Designing a nanobody against a response regulator from Alphaproteobacteria

The target is a response regulator from Alphaproteobacteria, possibly just one domain of the full protein. The site is mostly helical, with L47, E48, V51, L52, Q55 and E56 along one stretch, Y74, P75, D78, V79, E81, D82 and R83 along another, and S102 and Y103 nearby.

Target sequence: MAGQTAPPLRLQNVRVLLVEDESLIGMLLELAFVEAGATVIGPLSQLEDAVLAAQEDSFDVAVLDVDLNGKDAYPAADVLEDRGIPFVFHTGHGTKRELRASYPTAPVIKKPTPPEEIITQLAKLV

Starting nanobody: EVQLVESGGGVVQPGGSLRLSCVASRISVSEHGMAWYRQTPGNQRDWLATILRRGYIFYADSVKGRFTVSRDNAKNTVYLQMNSLRPEDTALYYCRDLRDDYWGQGTLVTVSS

Predicted starting complex, target first:
């Protein structure tokens, strides 16, 4: 007899910092993450807000757009690395040598990517 | 064990300046994000400024243009230069190592006429 219990959602009780400057993309990712069981901090579109959240808030994993309104998200990535919080880059560019050299453990996910693939990567990191 | 020791606090008149120092031991200020906070009685610590290991610098709106964070790697020290001080800047000032979340004991700044 198949069990009556459902498995936990893929991001059940995971707190995700979402940094994304395109509002439609941010809203779609936020919805997808919440439907997967996550609590979302963000979407944050400004670098200064992203750095402060990375510094001050409590969360388990982050998704960082590389380009935030013409500024690189690297300061936020530096804070996350300092705190030992795992993260992925979600970028419209191909993989840069600089990203791999500076952040060798952070997966780089190219835009466009279905939210399901991002969720899969986040679940592996937590 | 890591120690962060703030100094340079004191009593100053409105409009004056002070430079705070945070001397670190057992860590390198060049390899860690470092930040300044302040606290008034009965309140949470307020973030003021951050300097990251790659030299990125960020300020709270309340101090932007008046306070400057910097570091001297040879002295393993982070500074907070505070200009145009106001009575509301009166607080206990702390430095913080963002990587390992160590805090100093604080240095008191009093801005009073």
């Amino acid at each position: 007899m198949a069990g009556q219990t459902a498995p936990p959602l893929r991001l059940q009780n995971v707190r995700v910092l979402l940094v994304e400057d395109e509002s439609l993309i941010g809203m779609l990712l936020e919805l997808a993450f919440v439907e997967a069981g996550a609590t979302v901090i963000g979407p944050l579109s400004q670098l200064e807000d992203a750095v402060l959240a990375a510094q001050e808030d409590s969360f388990d994993v982050a998704v960082l757009d590389v380009d935030l309104n013409g500024k690189d998200a690297y300061p936020a990535a530096d804070v996350l690395e300092d705190r030992g919080i795992p993260f992925v880059f979600h970028t419209g560019h191909g993989t840069k040598r600089e990203l791999r050299a500076s952040y060798p453990t952070a997966p780089v996910i190219k835009k466009p990517t279905p939210p399901e693939e991002i969720i899969t990567q986040l679940a592996k990191l937590v | 064990e890591v120690q962060l020791v703030e100094s340079g606090g004191g009593v100053v008149q409105p409009g004056g300046s002070l430079r705070l120092s945070c001397v670190a031991s057992r860590i390198s200020v060049s390899e860690h994000g470092m930040a300044w906070y302040r606290q008034t009685p009965g309140n949470q610590r307020d973030w003021l400024a951050t300097i990251l290991r790659r030299g990125y610098i960020f300020y709270a709106d309340s101090v932007k243009g008046r306070f400057t964070v910097s570091r001297d790697n040879a002295k393993n020290t982070v500074y907070l230069q505070m200009n145009s001080l106001r009575p509301e800047d009166t607080a206990l000032y702390y430095c913080r190592d963002l990587r390992d979340d160590y805090w100093g004991q604080g240095t008191l700044v009093t801005v009073s006429s």

Numbering runs sequentially along each chain, with no antibody scheme. All the structures and binding outcomes here come from computation, and none has been measured.

At the start, the binder's CDR2 covers much of the site. Its R53 and R54 face the acidic patch around target D78, its L52, Y56 and F58 lie over a largely nonpolar surface around target P75, and its T50 hydrogen bonds to target Q55. CDR1, CDR3 and framework residues Y37 and W47 supply the other contacts. Each variant is compared with the parent, meaning the best design so far, and substitutions are always in the binder.

The first variant combines R96K and R99K in CDR3, and it ranks better than the starting design. R96 forms a salt bridge with target E56, whereas K96 has no lasting contact. K99 rests against target D82 much as R99 does. Both substitutions keep the positive charge on a less bulky group, but the contacts do not explain the gain, and neither can be credited alone. Both are carried forward.

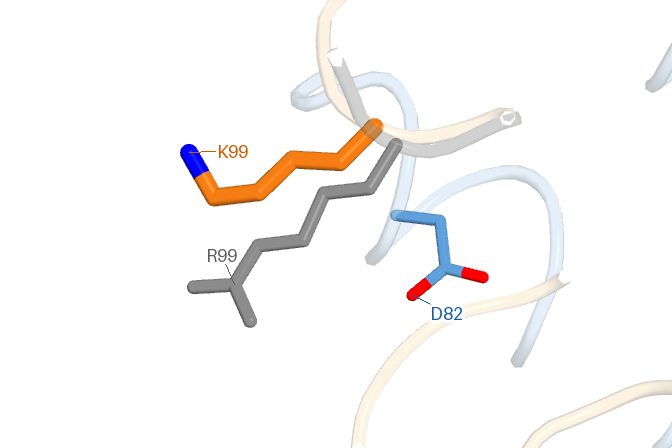
R99K beside target D82, with the old side chain in gray, the new one in orange and target residues in blue. These views use one predicted model apiece and draw its polar contacts as dashes; the text follows the consensus of the predictions, so the two can differ.

R54V, in CDR2, is predicted to be very harmful. The parent's arginine lies along target D78, forms a salt bridge with it and hydrogen bonds to target Y103. With valine, the complex cannot be placed reliably. A short nonpolar side chain offers neither charge nor a hydrogen bond donor, which probably accounts for the loss. R54 stays.

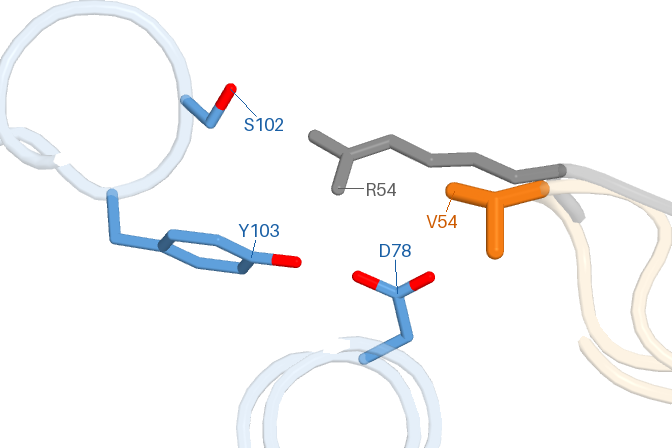
R54V, with the variant laid onto the parent's pose, near target D78, S102 and Y103.

In CDR1, G33N is expected to reduce affinity. Glycine hydrogen bonds to target D82 through its backbone, and asparagine also bonds to D82. However, binder L52 loses touch with target V79, and binder R53 loses its hydrogen bond to the backbone of target D78. A side chain here may crowd the neighboring CDR2, so the parent keeps glycine.

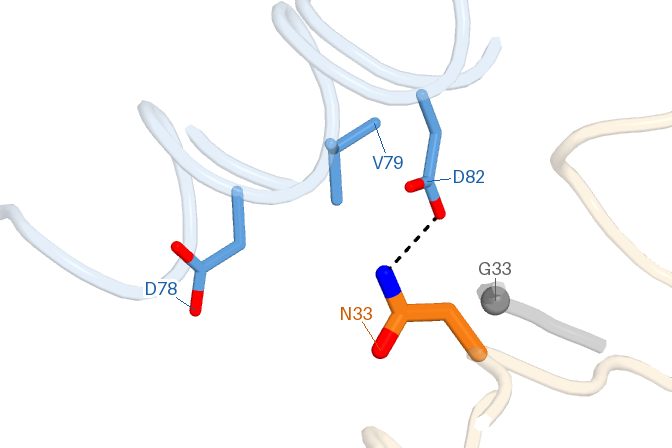
G33N with target D78, V79 and D82.

The CDR3 substitution L98F is predicted to be helpful. Leucine touches target Q55, while phenylalanine keeps that contact and also reaches target V79. The broader ring plausibly covers more nonpolar surface. That appears to outweigh the hydrogen bonds lost elsewhere, from binder Y37 to target Q55 and from binder R53 to the target D78 backbone. F98 joins the two lysines in the parent.

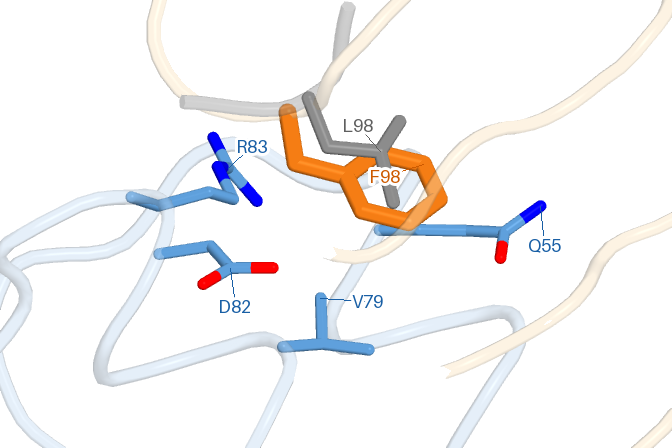
L98F among target Q55, V79, D82 and R83.

With T50P, at the start of CDR2, the design ranks far worse. Threonine hydrogen bonds to target Q55, and the proline variant gives no dependable arrangement of the two proteins. Proline lacks the hydroxyl, which is a likely cause, and it may also distort the strand that supports the loop. Threonine is retained.

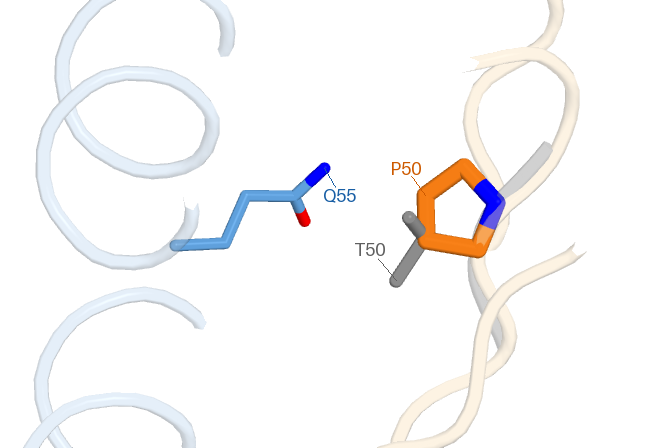
T50P near target Q55, with the variant laid onto the parent's pose.

Y56G, further along CDR2, is expected to reduce affinity sharply. The tyrosine ring sits against target P75, and glycine makes no stable contact in its place. Binder R53 and R54 find new polar interactions with target D82, E81 and S102, but R53 gives up its salt bridge to target D78 and R54 its bond to target Y103. Binder W47 also leaves target L52. The ring seems to help seat the whole loop, and it stays.

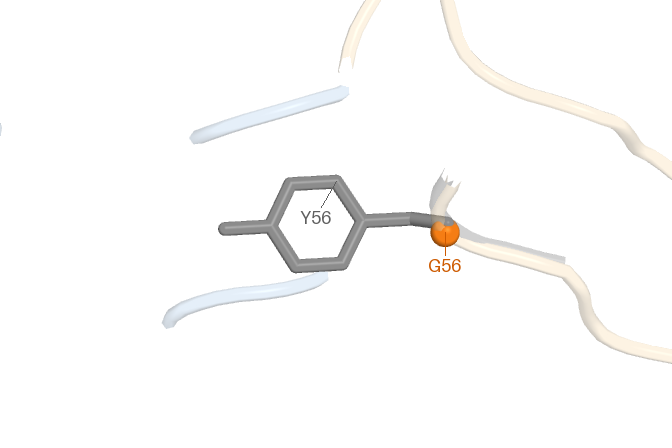
Y56G, with the parent binder laid onto the variant's pose and no target residue close enough to draw.

The variant carrying L52W in CDR2 ranks much worse than the parent. The binder's leucine fits against target P75 and V79. Tryptophan keeps V79 and reaches target Q55 and D82, but no longer meets P75. Binder W47 picks up target Q55, while binder F98 loses V79. The indole is probably too large for this space and interferes with the packing of its neighbors, so leucine remains.

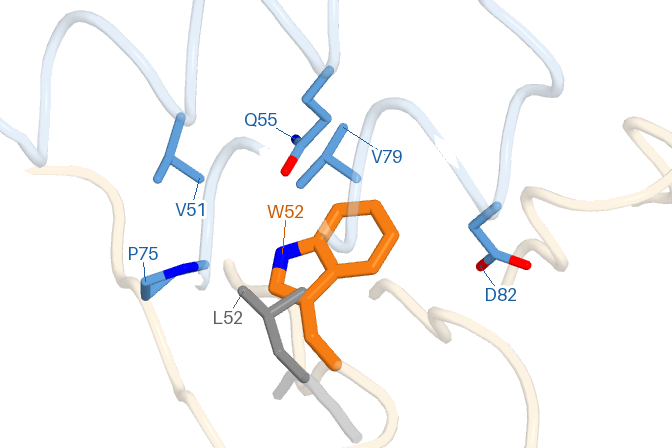
L52W with target V51, Q55, P75, V79 and D82.

T50I is predicted to be strongly harmful, and no convincing complex emerges. Isoleucine is branched at the beta carbon like threonine and suits a strand well, but it is larger and cannot hydrogen bond to target Q55. Taken with the proline result, this suggests that the small hydroxyl-bearing side chain itself matters. The parent is unchanged.

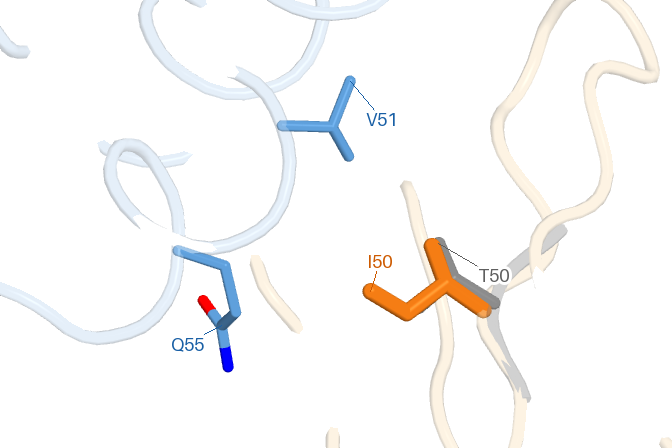
T50I beside target V51 and Q55.

Together, G33L in CDR1 and R54K in CDR2 rank far worse. The parent uses the G33 backbone to bond to target D82, and R54 to engage target D78 and Y103. The variant has no trustworthy binding geometry to compare with these. Crowding by leucine and the shorter reach of lysine could both contribute, but this pair cannot separate them. Neither is kept.

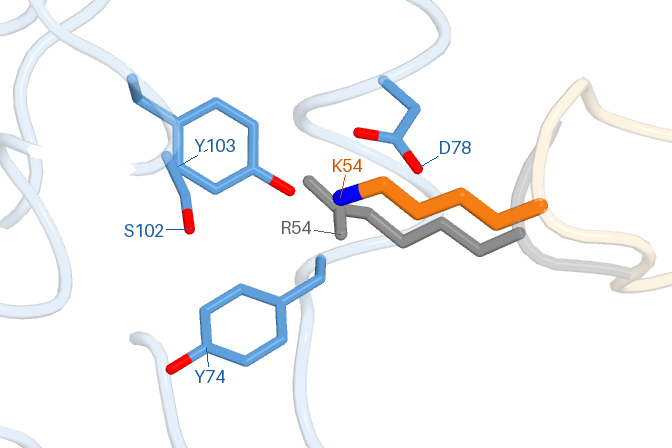
The R54K substitution of this pair, with target Y74, D78, S102 and Y103.

On its own, R54K is expected to reduce affinity. Lysine only grazes target D78 and Y103, where arginine makes a salt bridge and a hydrogen bond. Positive charge is apparently not enough, and the longer arginine with its flat guanidinium group seems better able to span both partners. The drop is smaller than for the pair, which implies that G33L adds harm of its own there. Arginine stays.

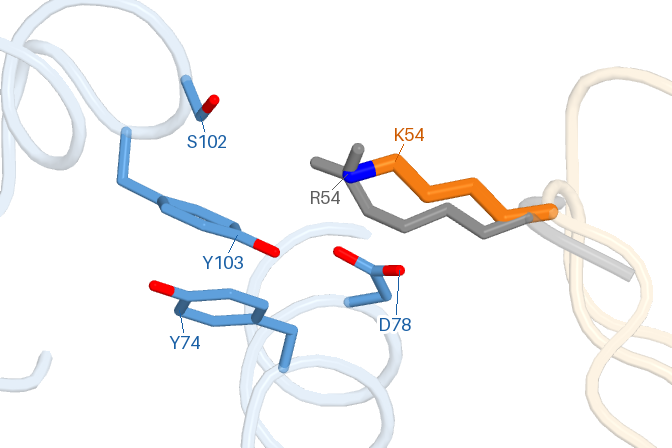
R54K alone, with target Y74, D78, S102 and Y103.

F58L, at the end of CDR2, is expected to enhance affinity. Phenylalanine contacts target L47, E48, V51 and P75, and leucine keeps only E48 and V51. Meanwhile, binder Y56 gains L47 and V51 in addition to P75. The smaller side chain probably lets the tyrosine settle into the nonpolar patch, a reminder to judge a residue together with its neighbors. L58 is carried forward.

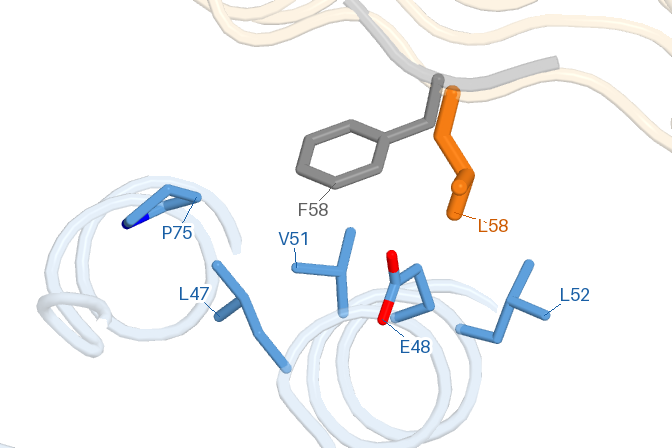
F58L with target L47, E48, V51, L52 and P75.

Back in CDR3, F98E is predicted to be very harmful. The ring's contacts with target Q55 and V79 give way to a complex whose placement is uncertain. Glutamate would put a negative charge against a valine and close to target D82, on an already acidic surface. Poor packing and repulsion are both plausible, and F98 is kept.

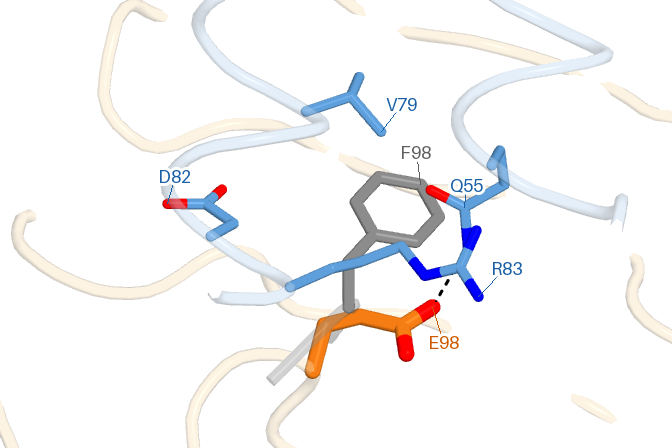
F98E near target Q55, V79, D82 and R83.

Pairing L52H in CDR2 with F98L in CDR3 gives a variant that ranks far worse. In the parent, both residues touch target V79, with binder L52 also on target P75 and F98 on target Q55. The variant finds no reliable way to dock. Leucine at 98 is compatible with a docked complex in earlier designs, so suspicion falls on the polar histidine, although it is not tested alone. Both substitutions are dropped.

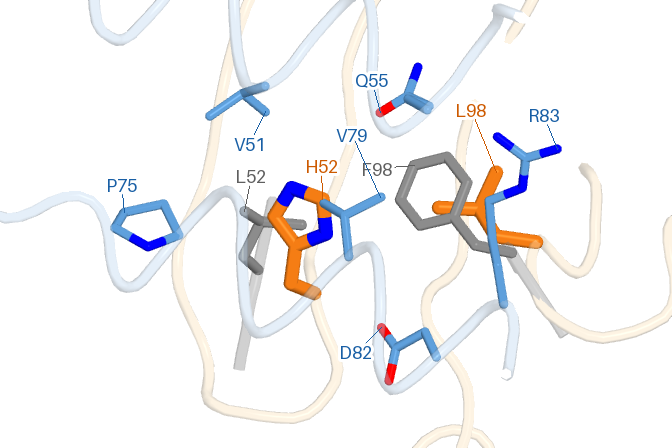
L52H and F98L with target V51, Q55, P75, V79, D82 and R83.

Y56W with L58N, both in CDR2, is predicted to be harmless, ranking about level with the parent. Tryptophan preserves the tyrosine's contacts with target L47, V51 and P75 and adds target E48. Asparagine just brushes E48, where leucine rests on both E48 and V51. The larger ring may make up for what position 58 gives away. With no clear gain, the parent stands.

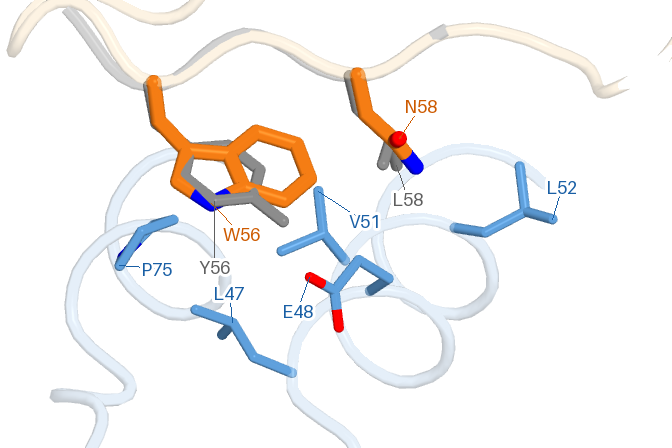
Y56W and L58N with target L47, E48, V51, L52 and P75.

At the same positions, Y56S with L58I is expected to reduce affinity greatly. Serine holds none of the tyrosine's contacts, isoleucine meets target V51 and P75 instead of E48 and V51, and the binder shifts on the target. Binder W47 and T50 gain some packing, but H32 loses a hydrogen bond to target D82, binder L52 leaves target P75, and R53 no longer lies against target D78. Losing the ring is a likely cause, given Y56G, though isoleucine may contribute. Neither is adopted.

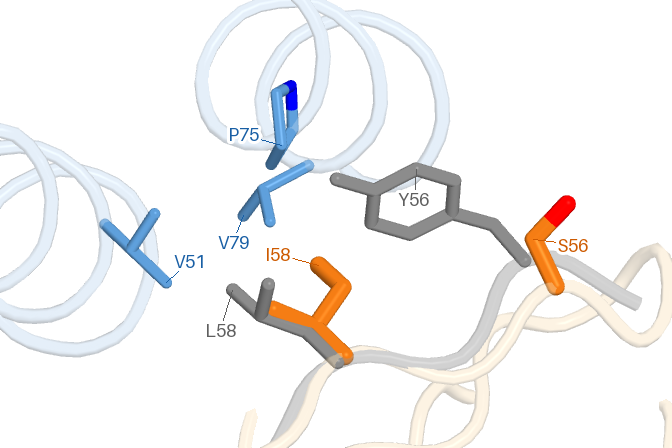
Y56S and L58I near target V51, P75 and V79, with the parent binder laid onto the variant's pose.

G33M in CDR1 plus L58S in CDR2 ranks much worse. Methionine pushes against target Q55, V79 and D82 in place of glycine's backbone bond, while serine lets go of target E48 and V51. Binder R53 gains a salt bridge to D82, but H32 loses its bond to that residue and F98 loses V79. Methionine may be taking space that F98 needs, although the blame cannot be divided between the substitutions. The parent keeps G33 and L58.

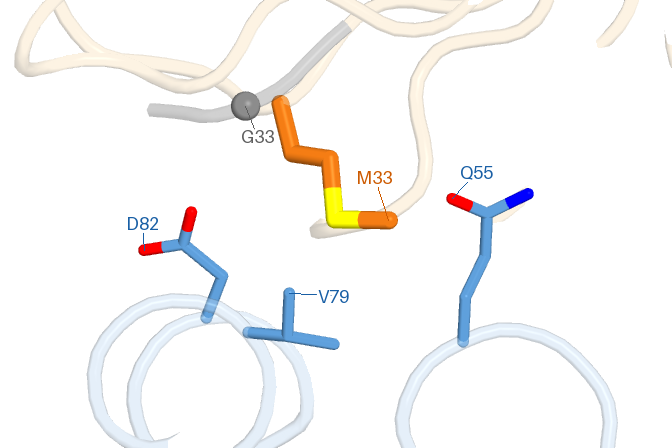
The G33M substitution of this pair, with target Q55, V79 and D82.

The CDR2 combination of L52W and Y56L is predicted to be strongly harmful. Tryptophan again trades away target P75, this time hydrogen bonding to target Q55 and touching Q55, V79, D82 and R83. Leucine at 56 keeps P75 but loses target L47 and V51. Binder T50 gains packing against Q55 and R53 gains bonds to D82, while H32 and G33 lose theirs to D82 and Y37 loses its packing against target E56. The result echoes L52W alone, so it says little about Y56L. Both are discarded.

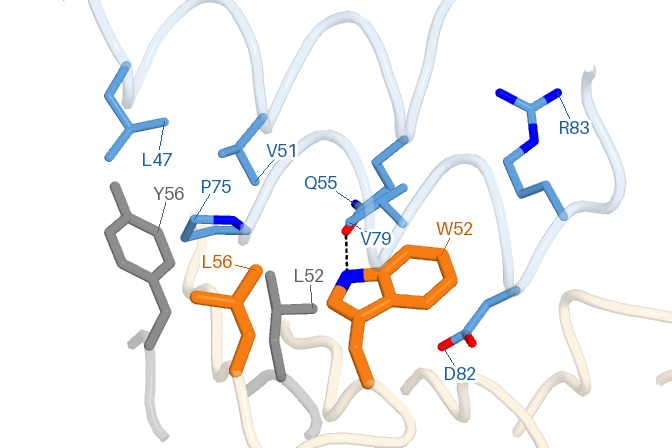
L52W and Y56L with target L47, V51, Q55, P75, V79, D82 and R83.

I57K, in CDR2, is predicted to be harmless and leaves the ranking essentially unchanged. Neither isoleucine nor lysine makes a persistent contact with the target. The side chain probably points away from the site, where added charge has little to act on. The parent keeps isoleucine.

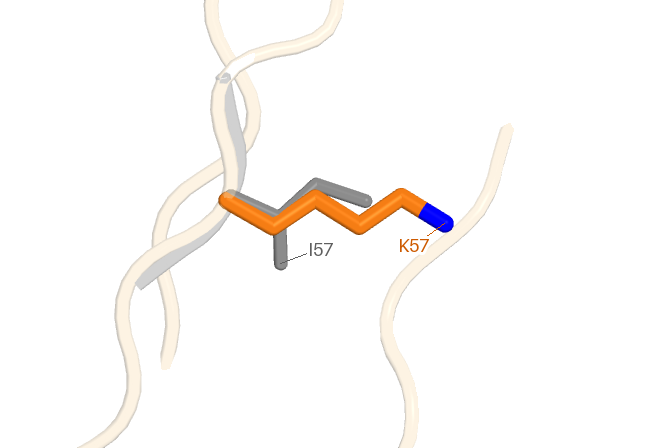
I57K, with no target residue close enough to draw.

The best design overall carries F58L, R96K, L98F and R99K. It ranks far better than the start, and its interface is predicted with confidence.

Final nanobody: EVQLVESGGGVVQPGGSLRLSCVASRISVSEHGMAWYRQTPGNQRDWLATILRRGYILYADSVKGRFTVSRDNAKNTVYLQMNSLRPEDTALYYCKDFKDDYWGQGTLVTVSS

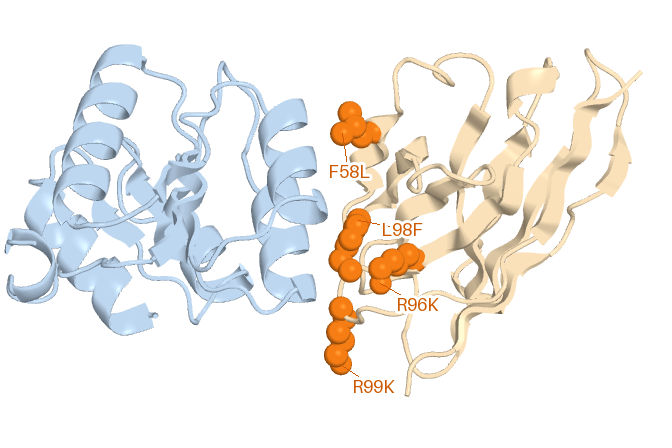
The final complex, with the target in pale blue, the binder in pale orange and the side chains that differ from the start as orange spheres.

Against this target, the predictions favor a binder that pairs arginines with the acidic patch and fits nonpolar side chains closely beside it. Binder R53 forms salt bridges with target D78 and E81, though it is never varied. Position 54 prefers arginine, spanning target D78 and Y103. The modelled nonpolar contacts work best with a large aromatic at 56 over target L47, V51 and P75, leucine next to it at 58, leucine at 52 on target P75 and V79, and phenylalanine at 98 on target Q55 and V79.

The predictions also favor small residues where space looks tight: threonine at 50 to bond with target Q55, and glycine at 33, whose backbone joins H32 in bonding to target D82. Framework Y37 and W47 complete the interface at target E56, L52 and Q55. Lysines at 96 and 99 are favored as a pair for unclear reasons, and position 57 tolerates lysine. The changes to avoid are added bulk at 33 or 52, loss of the hydroxyl at 50, valine or even lysine at 54, a small residue at 56 and a negative charge at 98. New contacts are not expected to help when they come at the cost of a neighbor's fit.